# Changing an antibody against an FHA domain-containing protein

The target is an FHA domain-containing protein from Sessilibacter corallicola.

Target sequence: MTVPSVKENLSQWSLVANDSWIKGQRFQLAKGAQTIGRSTDATLTFPSKHLSRLHAEITVSEDFLFVTDLKSANGTFVNGKLINSAKIKPGDHIRFDQFSFVVEGPQNHA

Starting antibody Fv, numbered sequentially along each chain: VH: QVQLQQSRAELARPGASVKMSCKASGYTFTEHSMQWVKQRPGQALEWIGYIIPFSGRTKNNQKFKDKATLTADKSSSTAYMQLSSLTSDDSAVYYCAREGAIDHYWGQGTTLTVSS VL: DIVLTQSPAILSVTPGDSVSLSCRASQSVGKSRHWYQQRSHESPRLLITYTSYLASGIPSRFSGNGSGTDFTLNINSVETEDFGMYFCQQDNDEGSTFGGGTKLEIK

Every structure and outcome here is a computed prediction, and none is a measurement.

## 1. H:F54S

Does H:F54S strengthen, weaken or preserve binding?

Prediction: Weakens it greatly, by this estimate.

H:Phe54 in CDR-H2 rests against the target's Thr59, Phe64 and Phe66 (H: and L: mark the antibody's heavy and light chains; target residues have no prefix). With serine, no reliable complex emerges, probably because a small polar group cannot cover this largely aromatic patch. The starting design remains the running best.

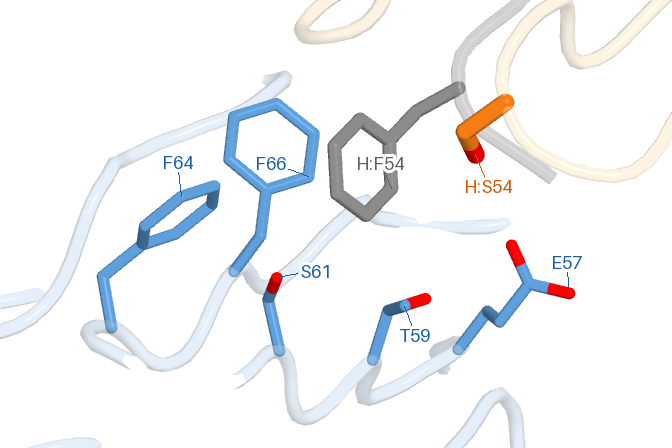
H:F54S overlaid on the earlier pose, with the old side chain gray, the new one orange, and target Glu57, Thr59, Ser61, Phe64 and Phe66 blue. Here and below, any dashes link polar atoms that lie close in one sampled model; the description keeps to bonds found in a majority of the models.

## 2. H:H32Y

What is the net effect of H:H32Y on binding?

Prediction: Essentially no net effect.

H:His32 in CDR-H1 only grazes Phe66 and Ser85, and tyrosine grazes Ser85 alone. L:Lys31 gains a backbone hydrogen bond to Asn74, but neither ring seems to contribute much, and histidine stays.

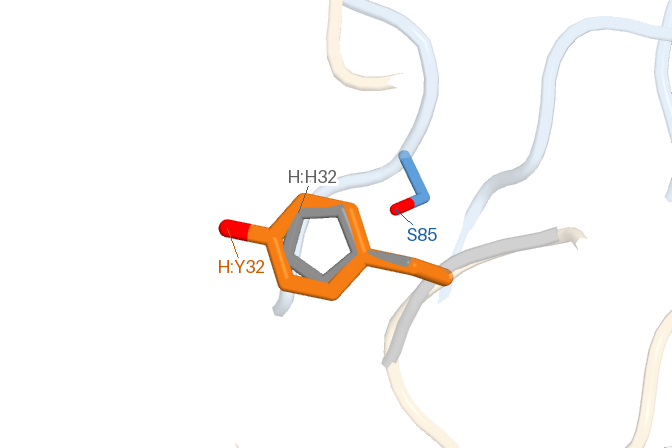
H:H32Y beside target Ser85.

## 3. H:S33F

How would you characterise the effect of H:S33F?

Prediction: Unfavourable, as modelled binding suffers.

H:Ser33 in CDR-H1 hydrogen-bonds to Asn84. Phenylalanine trades that bond for packing against Asn84 and Lys71, while framework residue H:Trp47 loses its contact with Lys71. The ring may be too bulky for this polar spot.

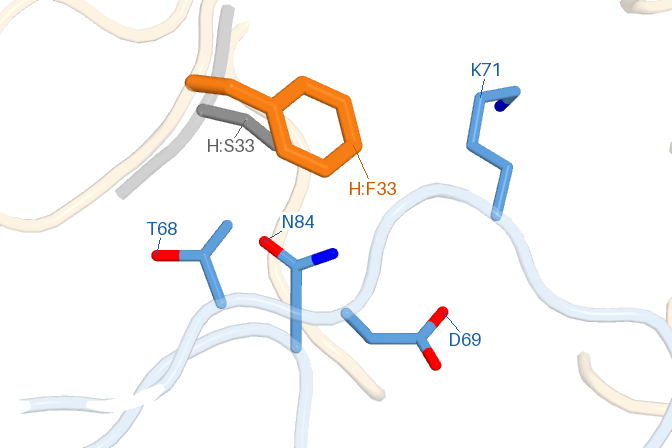
H:S33F with target Thr68, Asp69, Lys71 and Asn84.

## 4. H:F54V

Is binding stronger, weaker or unchanged with H:F54V?

Prediction: Weaker, by this estimate.

Valine keeps the contact with Thr59 but loses Phe64 and Phe66. Being hydrophobic is apparently not enough without the ring's reach and flat face.

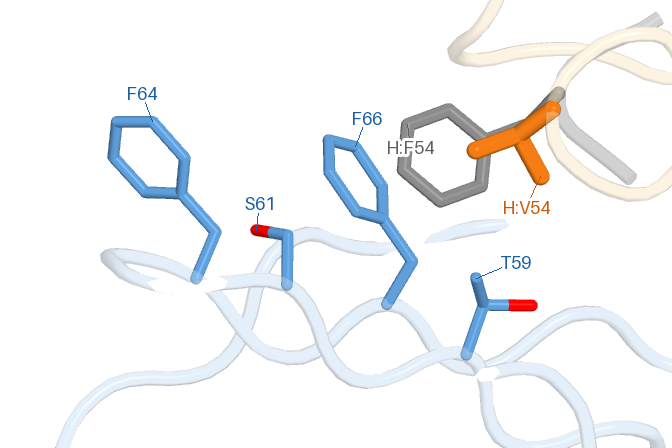
H:F54V with target Thr59, Ser61, Phe64 and Phe66.

## 5. L:K31S

What does L:K31S do to binding overall?

Prediction: A net loss in expected binding.

L:Lys31 in CDR-L1 bonds to Ala73, backbone to backbone. Serine keeps that link and adds hydrogen bonds to Ala73 and Asn74, while L:Asp93 gains contact with Ser52. These additions do not explain the loss.

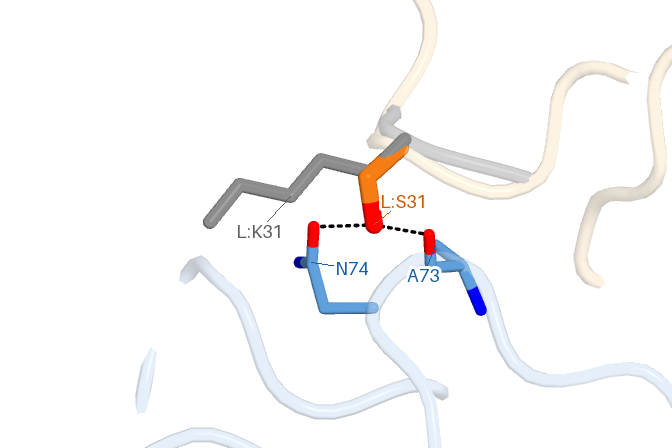
L:K31S beside target Ala73 and Asn74.

## 6. L:D91E

Is L:D91E favourable, unfavourable or neutral?

Prediction: Unfavourable, with weaker computed binding.

L:Asp91 in CDR-L3 lies against Lys71 and forms a salt bridge with it. Glutamate does both too, but nearby L:Asp93 loses its salt bridge to Arg38. The extra carbon may shift the loop, even though the charge is conserved.

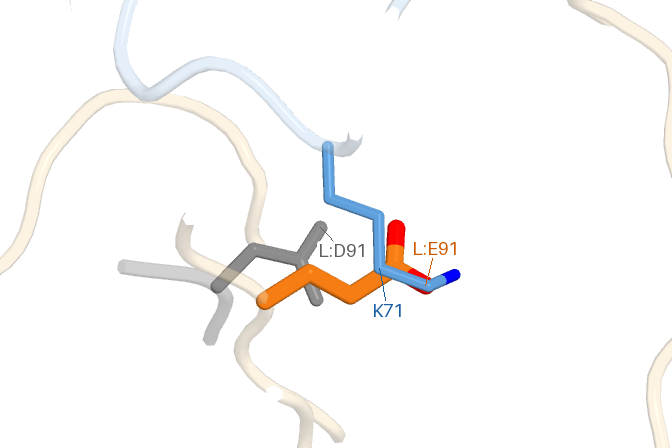
L:D91E beside target Lys71.

## 7. H:I102F

Would you expect H:I102F to strengthen, weaken or preserve binding?

Prediction: Strengthen it, by this estimate.

H:Ile102 in CDR-H3 has no consistent target contact, whereas phenylalanine reaches Leu82, plausibly burying more hydrophobic surface. The light chain adjusts too: L:Lys31 and L:Tyr50 gain hydrogen bonds to Asn74, and L:Ser32 gains one to Ala73, while L:Tyr50 lets go of Asp69, Ser72 and Gly75. This variant becomes the running best.

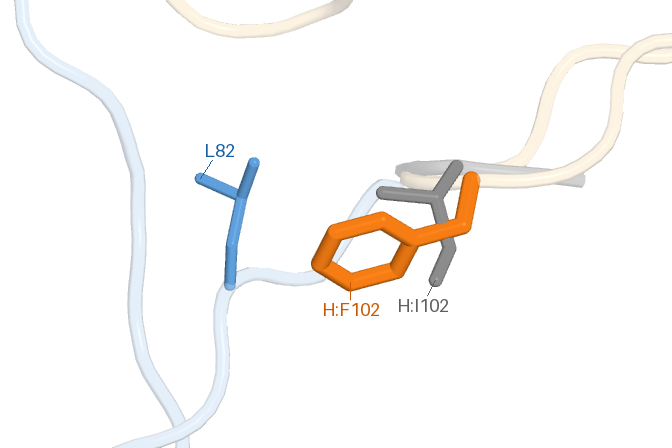
H:I102F beside target Leu82.

## 8. H:G100I

What is the net effect of adding H:G100I to the running best?

Prediction: A large net loss in modelled binding.

H:Gly100 in CDR-H3 only brushes Asn84, as does isoleucine. Elsewhere, H:Glu31 stops packing against Lys87, and hydrogen bonds from L:Ser32 to Ala73 and L:Asp93 to Ser52 disappear. The loop may need glycine's small size or backbone freedom.

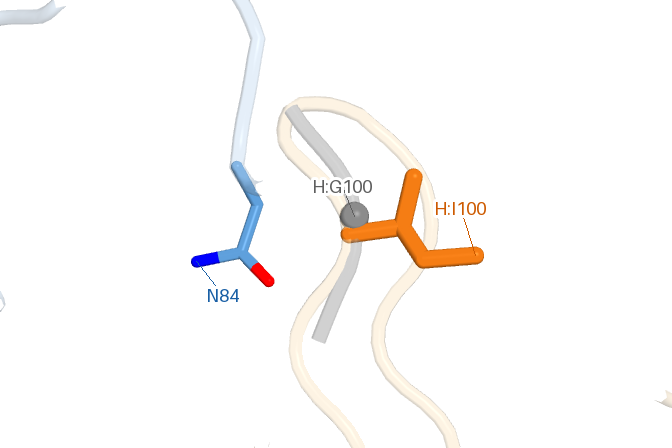
H:G100I beside target Asn84.

## 9. H:E31D + L:K31I + L:D91S

How would you characterise H:E31D + L:K31I + L:D91S?

Prediction: Very unfavourable, as computed binding suffers badly.

Shortening H:Glu31 in CDR-H1 removes its salt bridge to Lys87 and its packing against Phe66 and Lys87. L:Ser91 still touches Lys71 but cannot pair with its charge. L:Ile31 swaps a backbone hydrogen bond to Asn74 for packing there. H:Phe102 also loses Leu82, and L:Ser32 loses bonds to Ser72 and Ala73. The broken salt bridges are likely culprits, though no change is isolated.

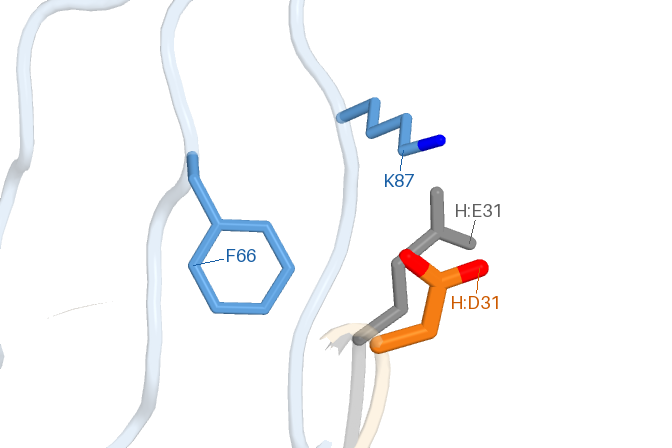
H:E31D with target Phe66 and Lys87.

## 10. H:G100R

Does H:G100R strengthen, weaken or preserve binding?

Prediction: Weakens it sharply, by this estimate.

Like glycine, arginine merely skims Asn84. The same light-chain hydrogen bonds vanish as in step 8, along with the contact between L:Ser96 and Lys71. Two very different side chains now point to a need for glycine.

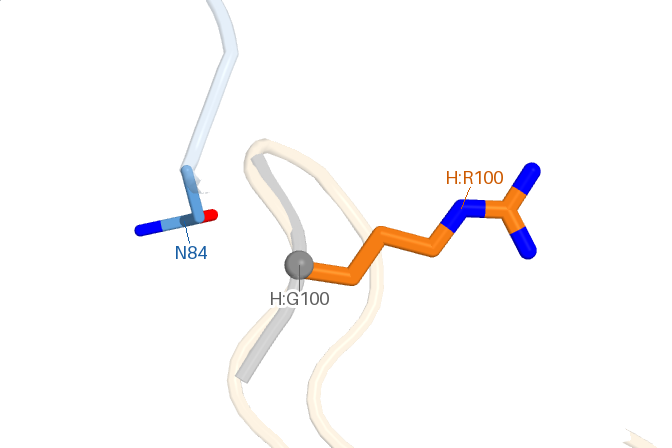
H:G100R beside target Asn84.

## 11. H:S33T + L:K31I + L:N92S

What is the net effect of H:S33T + L:K31I + L:N92S?

Prediction: A net gain in expected binding.

In the running best, H:Ser33 only grazes Thr68 and Asn84; threonine restores the hydrogen bond to Asn84. L:Ile31 keeps lysine's backbone bonds and adds packing against Asn74. L:Ser92 in CDR-L3 gives up asparagine's backbone bond to Lys71, while H:Gln35 gains a hydrogen bond to that lysine. L:Tyr50 loses contact with Asn74 and Phe77. All three changes carry forward, and none can be credited alone.

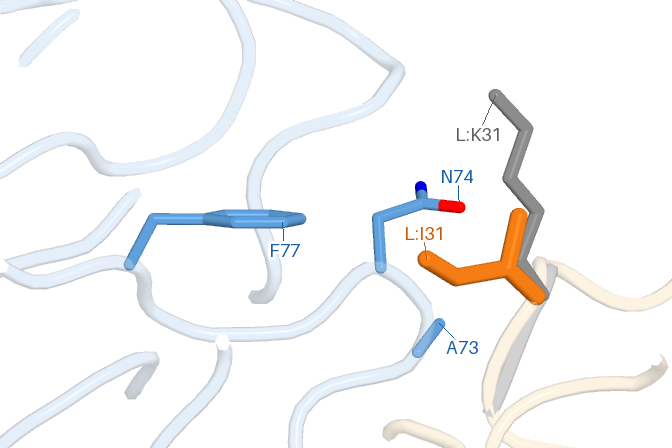
L:K31I with target Ala73, Asn74 and Phe77.

## 12. L:I31M

Is L:I31M favourable, unfavourable or neutral?

Prediction: Unfavourable, as modelled binding declines.

Methionine retains the backbone bonds to Ala73 and Asn74 but loses the packing against Asn74. H:Gln35 also releases Lys71, although L:Tyr50 regains Asp69 and Gly75. Isoleucine's branched shape may fit here better than a flexible chain.

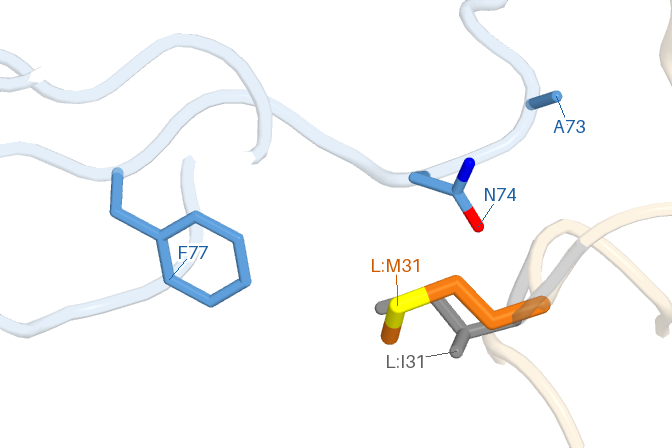
L:I31M with target Ala73, Asn74 and Phe77.

## 13. H:F54M

Is binding stronger, weaker or unchanged with H:F54M?

Prediction: Much weaker, by this estimate.

Replacing the ring that covers Thr59, Phe64 and Phe66 leaves the antibody's placement uncertain, so methionine's contacts cannot be read. As with valine, a nonpolar chain seems a poor substitute for an aromatic face.

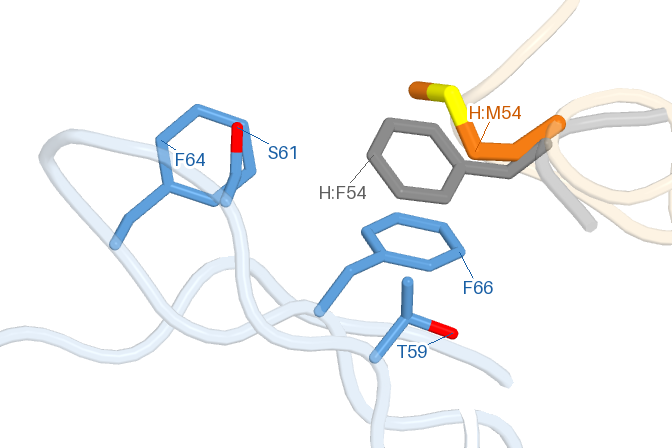
H:F54M overlaid on the earlier pose, with target Thr59, Ser61, Phe64 and Phe66.

## 14. H:T33N

What does H:T33N do to binding overall?

Prediction: A large net loss in computed binding.

Asparagine keeps the hydrogen bond to Asn84 and adds one to Thr68. In CDR-H3, however, H:Glu99 loses its bond to Asn84 and H:Ala101 its contact with Leu82. The larger side chain may disturb that loop, though the contacts only partly explain so steep a drop.

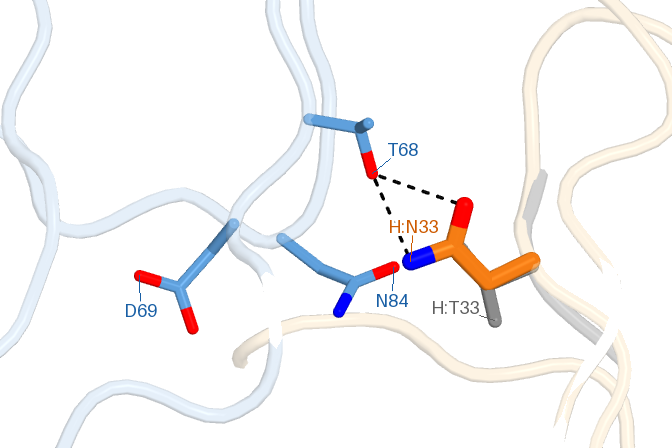
H:T33N with target Thr68, Asp69 and Asn84.

## 15. L:Y50F

How would you characterise the effect of L:Y50F?

Prediction: Very unfavourable, with far weaker binding expected.

In the running best, L:Tyr50 in CDR-L2 simply leans on Leu82, yet removing its hydroxyl leaves no dependable model of the complex. Its hydrogen bonds in earlier designs suggest a polar role, but its current contact does not explain the result.

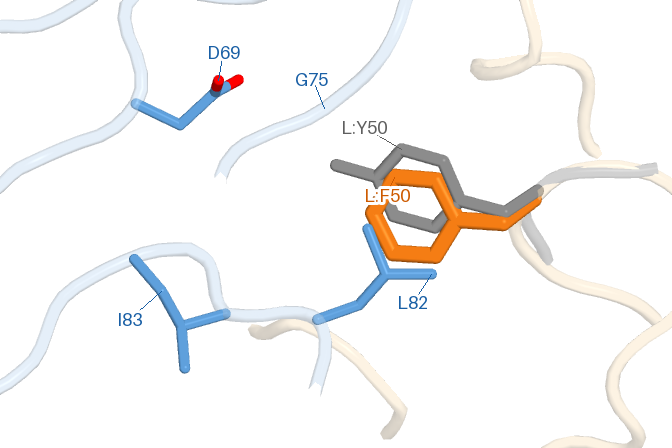
L:Y50F overlaid on the earlier pose, with target Asp69, Gly75, Leu82 and Ile83.

## 16. H:H104Q

Does H:H104Q strengthen, weaken or preserve binding?

Prediction: Strengthens it, by this estimate.

Neither residue at this CDR-H3 position makes lasting contact with the target, and H:Glu99 loses its hydrogen bond to Asn84. The contacts leave the gain unexplained, though an effect on loop shape is possible. The change joins the running best.

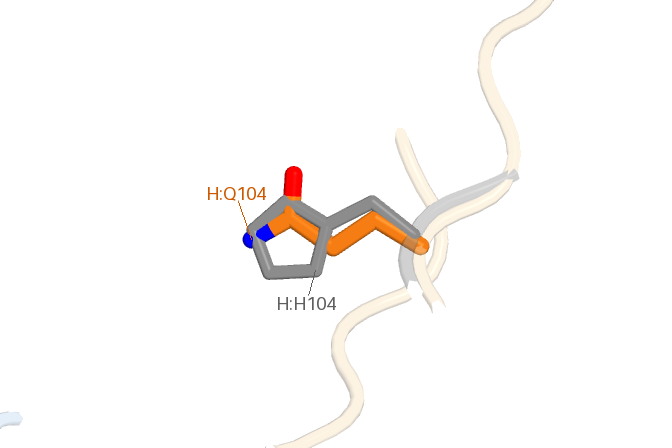
H:H104Q, with no target residue near enough to draw.

## 17. H:F54G + H:F102A + L:S32I

What is the net effect of H:F54G + H:F102A + L:S32I?

Prediction: A large net loss in modelled binding.

These changes remove the H:Phe54 ring from Thr59, Phe64 and Phe66, and the H:Phe102 ring from Lys81 and Leu82. They also replace L:Ser32, which hydrogen-bonds to the backbone of Ser72 and Ala73, with a bulkier nonpolar residue. No trustworthy arrangement results. Losing H:Phe54 could be enough, but the effects cannot be separated.

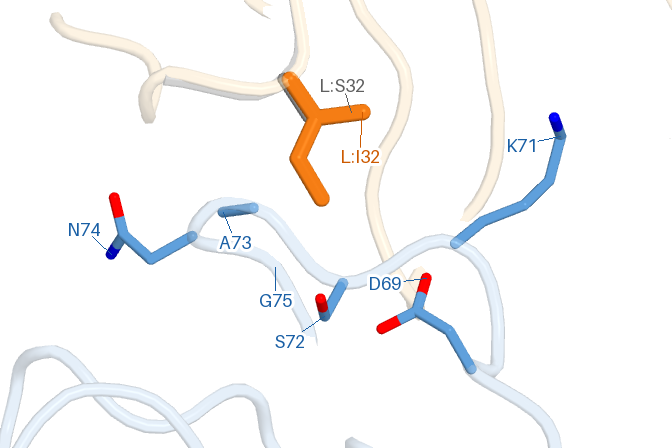
L:S32I overlaid on the earlier pose, with target Asp69 and Lys71 through Gly75.

## What this target wants

The overall best design comes from step 16 and carries H:S33T + H:I102F + H:H104Q + L:K31I + L:N92S. It is predicted to bind far better than the start, with a confidently modelled interface.

Final sequence: VH: QVQLQQSRAELARPGASVKMSCKASGYTFTEHTMQWVKQRPGQALEWIGYIIPFSGRTKNNQKFKDKATLTADKSSSTAYMQLSSLTSDDSAVYYCAREGAFDQYWGQGTTLTVSS VL: DIVLTQSPAILSVTPGDSVSLSCRASQSVGISRHWYQQRSHESPRLLITYTSYLASGIPSRFSGNGSGTDFTLNINSVETEDFGMYFCQQDSDEGSTFGGGTKLEIK

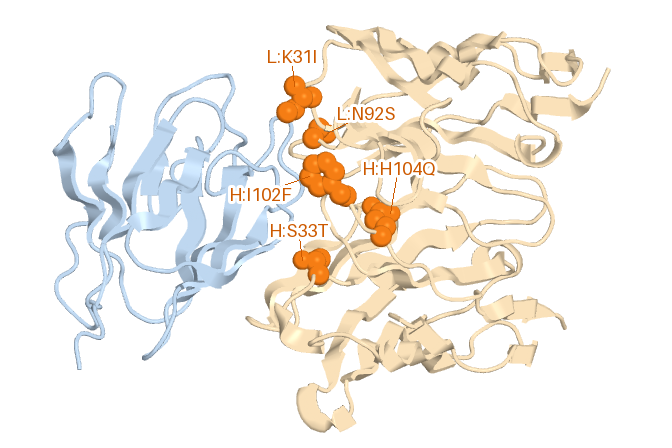
The final complex, with the target pale blue, the antibody pale orange and side chains that differ from the start as orange spheres.

The predictions favour aromatic rings on two hydrophobic patches: H:Phe54 against Thr59, Phe64 and Phe66, and H:Phe102 against Leu82, alongside L:Tyr50 and L:Tyr53. They also favour matched charges, with H:Glu99 and L:Asp91 at Lys71, H:Glu31 at Lys87, L:Asp93 at Arg38, and H:Arg57 at Glu57.

The preferred design offers Asn84 a small hydroxyl residue, H:Thr33, and grips the Ser72 to Asn74 loop through L:Ser32 and branched L:Ile31. H:Gly100 and H:Gln104 are favoured despite little or no direct contact.

The predictions argue against replacing H:Phe54 with a nonaromatic residue, enlarging H:Gly100 or H:Thr33, lengthening L:Asp91, or removing the hydroxyl of L:Tyr50.